# Nanobody substitutions against ribonuclease P protein component 2

Target, ribonuclease P protein component 2 from the DPANN group: MNIKRKIKPLLPSLREKKRYIAFEIVSEGQIKDISAVSRQIKDNSLNFFGELGLANAGLMVVEDCWNRDAQRGIIRVNNKYMNHAKASLALISAIDGKEALVRSLGASGTLKKAKDKYMAA

Starting nanobody (VHH): QVQLQESGGGLVQPGGSLRLSCAASGFTVSSYVMSWVRQAPGEGREWVSSIMPYGGSPYYADSVKGRFTIARDNVKNTLYLLMDSLKSDDTAVYYCARLGPRPEDNSWGQGTQVTVSS

Folding the sequences together gives this model.
Amino acid sequence: MNIKRKIKPLLPSLREKKRYIAFEIVSEGQIKDISAVSRQIKDNSLNFFGELGLANAGLMVVEDCWNRDAQRGIIRVNNKYMNHAKASLALISAIDGKEALVRSLGASGTLKKAKDKYMAA
Amino acid sequence: QVQLQESGGGLVQPGGSLRLSCAASGFTVSSYVMSWVRQAPGEGREWVSSIMPYGGSPYYADSVKGRFTIARDNVKNTLYLLMDSLKSDDTAVYYCARLGPRPEDNSWGQGTQVTVSS
Repeated sequence: MNIKRKIKPLLPSLREKKRYIAFEIVSEGQIKDISAVSRQIKDNSLNFFGELGLANAGLMVVEDCWNRDAQRGIIRVNNKYMNHAKASLALISAIDGKEALVRSLGASGTLKKAKDKYMAA
Repeated sequence: QVQLQESGGGLVQPGGSLRLSCAASGFTVSSYVMSWVRQAPGEGREWVSSIMPYGGSPYYADSVKGRFTIARDNVKNTLYLLMDSLKSDDTAVYYCARLGPRPEDNSWGQGTQVTVSS
């Protein structure tokens, strides 16, 4: 595993719209550790986008919204990269050494809407 | 030893249909998440469809939902992508992938060209 090099990406426009994608993990047992989920999402996204692309996508796992019981979480991404982000999630097949699928539940323009619509379980 | 061989690409007019095949050897297709990913010239990779192991559910990108169908034939150990209502935007090289636990563990075929033009 190469050490992640520090690269100064081009900053996205401050006026770039954000989208909040709610996701659900489908696996045989519960994935307990949000850190493992975040690491897997970031690793697959890095592979999918590359260093510059990931910086431009503005992809961020909103760890405070993790719902362990429902196995649901939220990522934030720049609007132009929403479909790419969904693709990178769809290409995950394991988390924390367990077989897992990550499915996209939907997206909203604000965190509040995403939480209200997708995280109540 | 793990090998994926795509076929079935070609030139087709808009509105036409194609069936892509991905013949697998060295593993059983039903035991893995299998995916189709495409890449148009000058573009990044775009996920098209995946199917979960052991008779699991298929999933599709919004851009192909309702037009494409992913399927497995466990007897022939082959993954398919049935493509209907093809559009010029579907022009790309289509790759079959067996997904591993890490992205570097993914196995890829060499690709088959699909060209949709009038």

Residues are numbered sequentially along each chain, without an antibody numbering scheme. All structures and binding effects were computed, not measured.

The site combined target helices (Asn44, Asn47, Ala87, Ala90, Leu91), a loop (Ser93 to Glu99) and a strand (Leu101). Initially, the nanobody's framework residues Val37 and Trp47 lay against target Leu91, CDR1 met Ser93, and CDR2 covered Leu101. CDR3 reached Leu91, Ser93 and both asparagines. Each mutant was made from, and compared with, the current lead, meaning the best design so far.

## 1. R102F

Arg102, in the binder's CDR3, had no consistent contact with the target. Replacing it with phenylalanine was predicted to weaken binding, so arginine stayed. The mutant had no reliable bound position, and the contacts do not explain the loss.

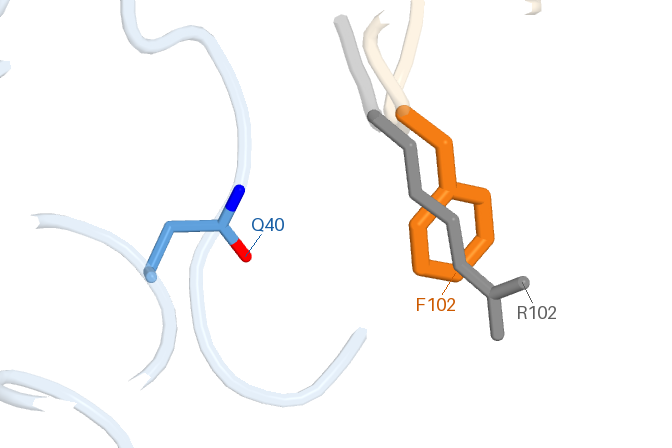
R102F overlaid on the earlier design's pose near target Gln40, with the old side chain gray, the new one orange and the target blue. Here and below, any dashes link polar atoms that lie close in one sampled model; the discussion ignores those that don't recur across predictions.

## 2. P101F

Phenylalanine replaced CDR3 Pro101, which only grazed target Gln40, Ser93 and Ala94. Predicted binding was essentially unchanged, and proline was retained. The aromatic ring rested against target Ala94, Gly97 and Glu99, but covering more of this loop apparently brought no net benefit.

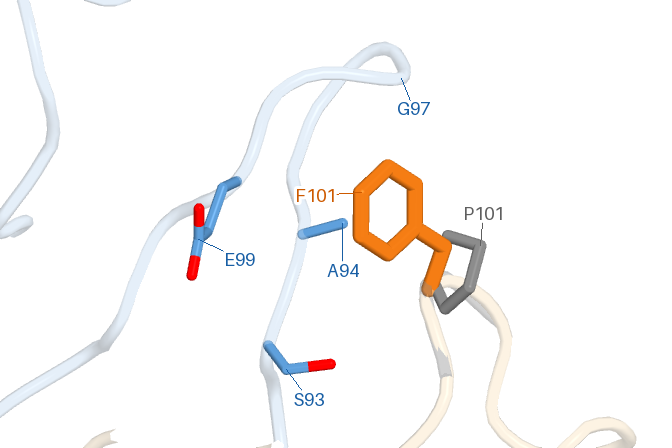
P101F with target Ser93, Ala94, Gly97 and Glu99.

## 3. V33H

Val33 in CDR1, which lay against target Ser93, became histidine. The modelled interface improved, making this mutant the current lead. His33 had the same partner, so the contacts leave the gain unexplained, although a polar ring may suit this polar loop better than valine does.

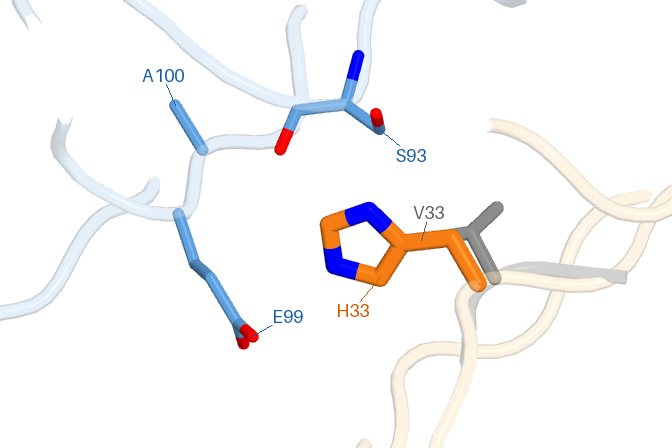
V33H with target Ser93, Glu99 and Ala100.

## 4. L99V

CDR3 Leu99, nestled against target Leu91 and Ser93, was shortened to valine. The modelled interface deteriorated sharply, and leucine stayed. No dependable binding arrangement emerged. Valine is also hydrophobic but branches closer to the backbone, suggesting that leucine's reach and shape mattered.

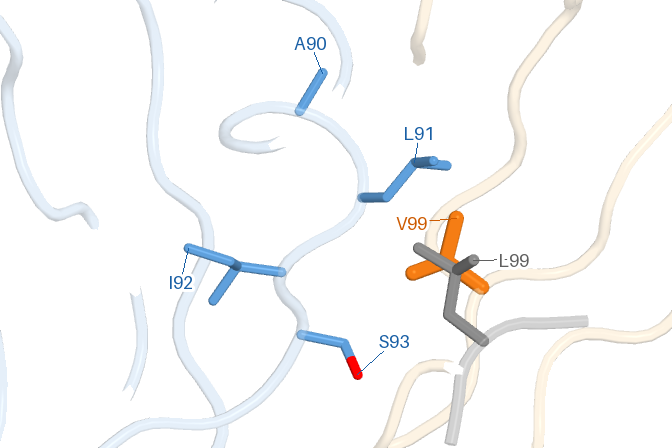
L99V beside target Ala90, Leu91, Ile92 and Ser93.

## 5. P53K/Y59V

Two CDR2 residues changed together: Pro53, which brushed target Glu99, became lysine, and Tyr59, which brushed target Leu101, became valine. The pair was predicted to weaken binding greatly and was dropped. The nanobody could not be placed with confidence, and neither substitution can be blamed individually.

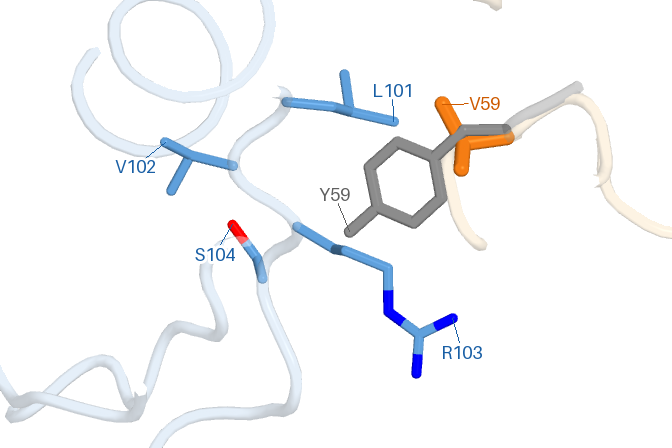
Y59V from the double mutant, overlaid on the earlier design's pose beside target Leu101 to Ser104.

## 6. M52R

Arginine replaced CDR2 Met52, which leaned on target Leu101. Predicted binding fell steeply, so methionine remained. The mutant's placement was uncertain, but a charged group was probably a poor substitute for a flexible, nonpolar side chain against leucine.

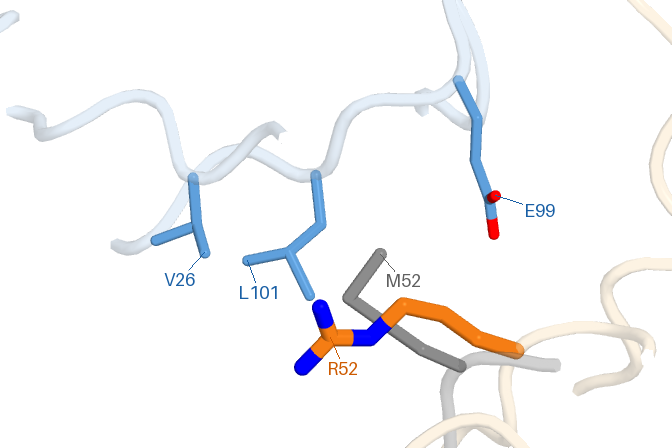
M52R with target Val26, Glu99 and Leu101.

## 7. S50W

Ser50 in CDR2, in marginal contact with target Ala90, was enlarged to tryptophan. This was predicted to weaken binding severely and was not kept. No convincing complex emerged, perhaps because the bulky indole could not fit the space that serine occupied.

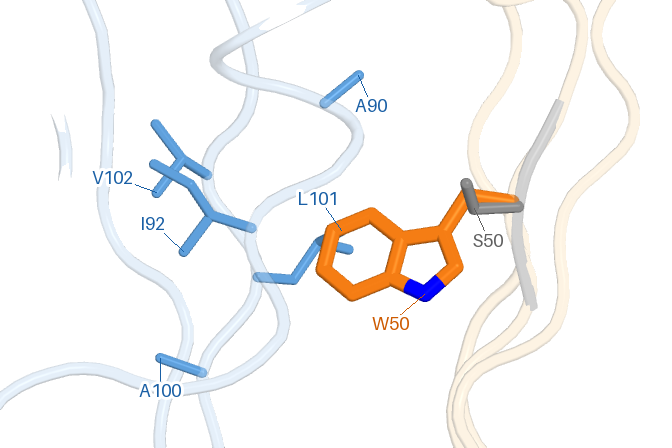
S50W overlaid on the earlier design's pose, with target Ala90, Ile92 and Ala100 to Val102.

## 8. L99D

Binder Leu99, still against target Leu91 and Ser93, was changed to aspartate. The modelled interface deteriorated greatly, and the current lead stood. The mutant lacked a trustworthy bound position. A short, charged side chain would probably lose the hydrophobic contact and be costly to remove from water.

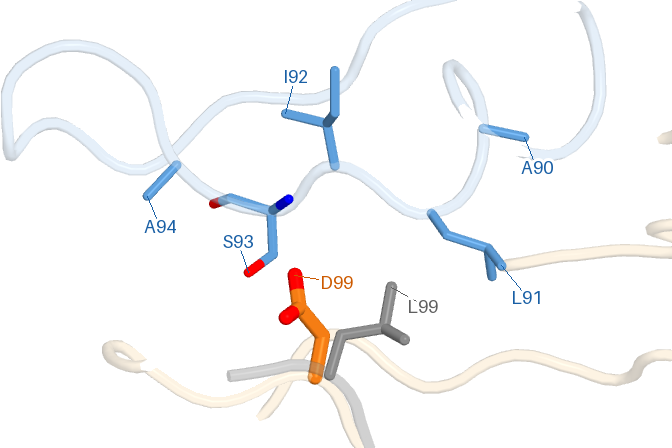
L99D overlaid on the earlier design's pose, beside target Ala90 to Ala94.

## 9. Y59E

Glutamate replaced binder Tyr59, which lightly touched target Leu101. A large drop in predicted binding followed, so tyrosine was kept. The complex was too uncertain to assign new contacts. Tyrosine's slight contact hardly explains such a loss, though its ring may have sheltered the target strand in a way a carboxylate could not.

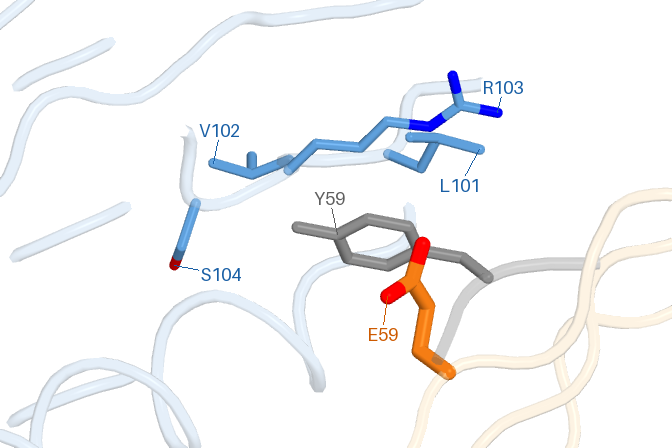
Y59E with target Leu101, Val102, Arg103 and Ser104.

## 10. G100A

CDR3 Gly100, whose backbone hydrogen-bonded to target Ser93, became alanine. The substitution was predicted to strengthen binding and joined V33H in the current lead. The hydrogen bond persisted, and binder Pro101 now settled against target Ala94. Alanine allows fewer backbone conformations than glycine, so it may have steadied CDR3 in its bound shape.

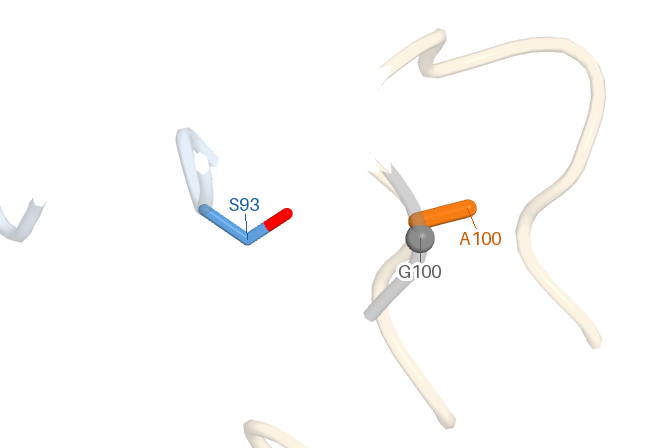
G100A beside target Ser93.

## 11. P103S

Pro103 in CDR3 sat against target Asn44 and Asn47. With serine in its place the modelled interface deteriorated, and the substitution was discarded. Ser103 kept both contacts and added a hydrogen bond to target Asp43. That bond may have been worth less than the backbone restraint of proline's ring.

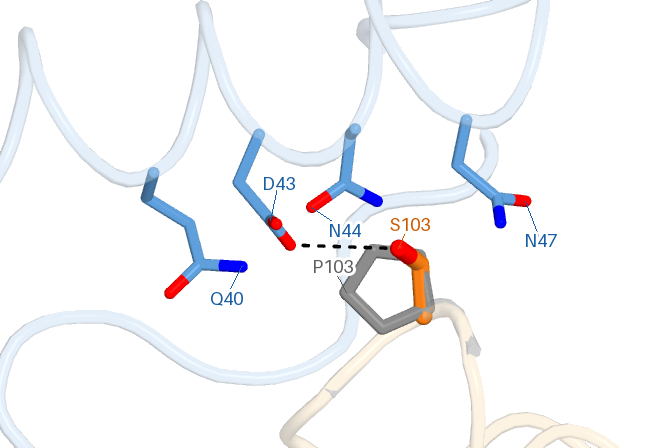
P103S with target Gln40, Asp43, Asn44 and Asn47.

## 12. P53S

Serine replaced CDR2 Pro53, which by now rested on target Glu99. The modelled interface improved, and P53S was carried forward. Ser53 hydrogen-bonded to Glu99 through both backbone and side chain. Binder His33 also bonded to Glu99, and Met52 reached target Ala100, while binder Arg45 lost its bond to the target's Phe48 backbone and Trp47 lost contact with target Ala87. Serine offers a hydroxyl and a backbone NH, donors that proline lacks and that probably suited the glutamate.

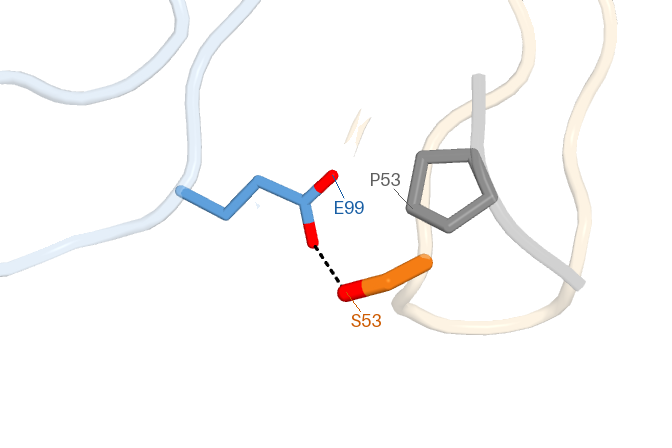
P53S beside target Glu99.

## 13. L99Q

Glutamine took the place of binder Leu99 against target Leu91 and Ser93. Predicted binding weakened, so leucine was retained. Gln99 still touched Ser93 and hydrogen-bonded to the Leu91 backbone, apparently an inadequate exchange for nonpolar packing. Its greater length may explain why it cost less than valine or aspartate.

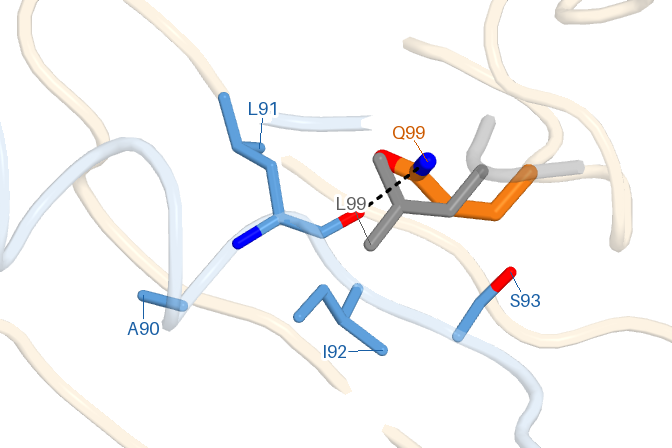
L99Q with target Ala90, Leu91, Ile92 and Ser93.

## 14. Y54L/G55S

CDR2 Tyr54 and Gly55, neither in regular contact with the target, became leucine and serine. Together they were predicted to strengthen binding, and both entered the current lead. Leu54 lay against target Glu28 and made a backbone hydrogen bond to Glu99, while Ser55 found no lasting partner. Binder Val37, Trp47 and Met52 picked up contacts with target Leu91, Ala87 and Val26, respectively. The pair may have seated CDR2 better, but their contributions were not separated.

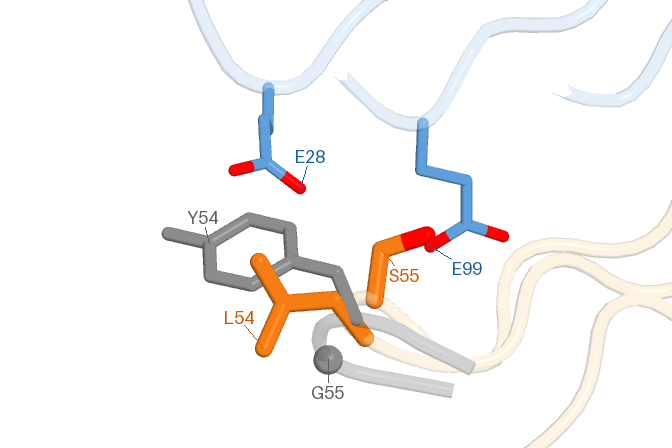
Y54L/G55S with target Glu28 and Glu99.

## 15. H33P

Binder His33, which touched target Ser93 and Leu101 and hydrogen-bonded to Glu99, was changed to proline. The modelled interface deteriorated, and histidine stayed. Pro33 contacted Ser93 and Glu99 without the hydrogen bond, and binder Met52 lost target Ala100. Like valine, proline has no side-chain donor, which may be why both trailed histidine.

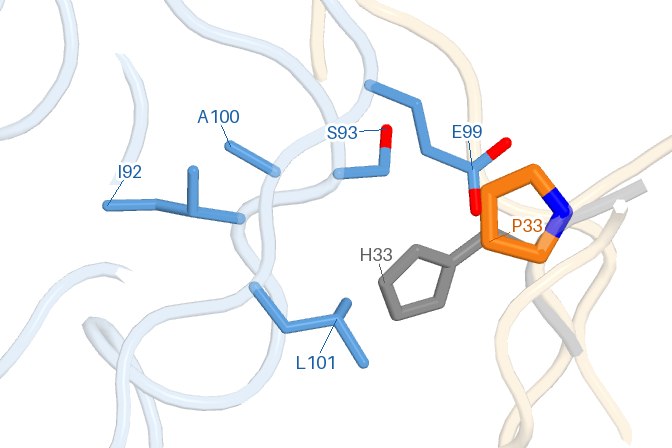
H33P with target Ile92, Ser93 and Glu99 to Leu101.

## 16. S50I

Isoleucine replaced binder Ser50, which skimmed target Ala90 and Leu101. Binding was predicted to be much weaker, so serine remained. Ile50 pressed against Leu101, while binder His33 lost that contact and Met52 lost target Glu99 and Ala100. His33 gained a bond to the target's Ala100 backbone, and binder Leu54 gained packing against Glu99. As with tryptophan, extra bulk probably disturbed the surrounding fit.

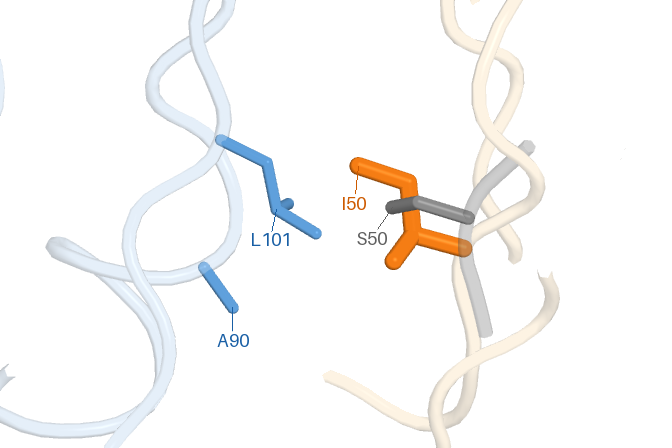
S50I with target Ala90 and Leu101.

## 17. L99V

Valine again replaced binder Leu99 against target Leu91 and Ser93, now in the updated current lead. The modelled interface deteriorated severely, and the mutant was set aside. Val99 kept both partners and added a backbone hydrogen bond to Ser93, so the contacts alone do not explain the loss. The shorter side chain may have filled the space less well.

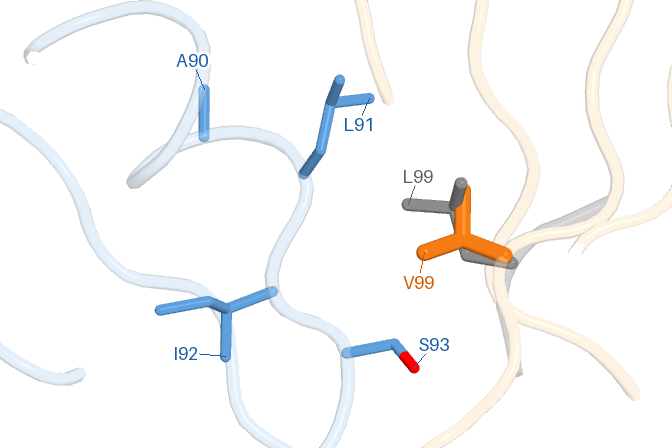
L99V with target Ala90 to Ser93.

## 18. P103M

Binder Pro103, resting on target Asn44 and Asn47, became methionine. This was predicted to weaken binding and was not adopted. Met103 kept those contacts and extended to target Phe48 and Leu91, while binder Val37 lost its contact with Leu91. As with serine, new contacts seemingly failed to make up for proline's rigidity.

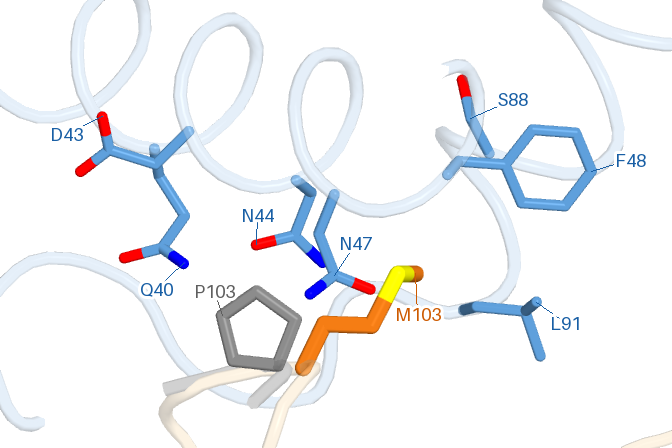
P103M among target residues including Asn44, Asn47, Phe48 and Leu91.

## The final design and what the target favors

The best design was mutant 14, carrying V33H/P53S/Y54L/G55S/G100A. Its modelled interface was far better than the starting one and was predicted with confidence.

Final sequence: QVQLQESGGGLVQPGGSLRLSCAASGFTVSSYHMSWVRQAPGEGREWVSSIMSLSGSPYYADSVKGRFTIARDNVKNTLYLLMDSLKSDDTAVYYCARLAPRPEDNSWGQGTQVTVSS

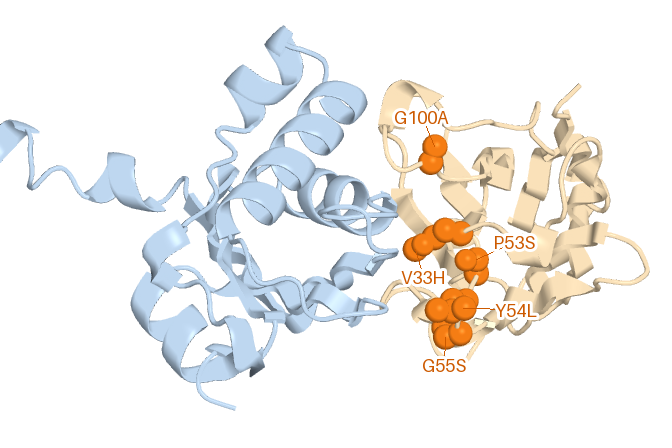
The whole final complex, with the target pale blue, the binder pale orange and side chains that differ from the start as orange spheres.

The predictions favor a binder that covers the target's nonpolar patches and hydrogen-bonds to the loop between them. Binder Leu99 and Val37 cover target Leu91, with Trp47 on neighboring Ala87 and Ala90, while binder Met52 and Tyr59 cover target Val26 and Leu101. Target Glu99 is best served by donors, namely binder His33 and Ser53, alongside the Leu54/Ser55 pair. In CDR3, the predictions favor alanine at 100, with its backbone bonded to target Ser93, and proline at 103 against the target's Asn44 and Asn47.

They disfavor shorter or polar replacements for binder Leu99, bulk at 50, arginine at 52, glutamate at 59, proline at 33 and phenylalanine at 102. They also argue against trading Pro103 for extra contacts, which did not by themselves strengthen predicted binding.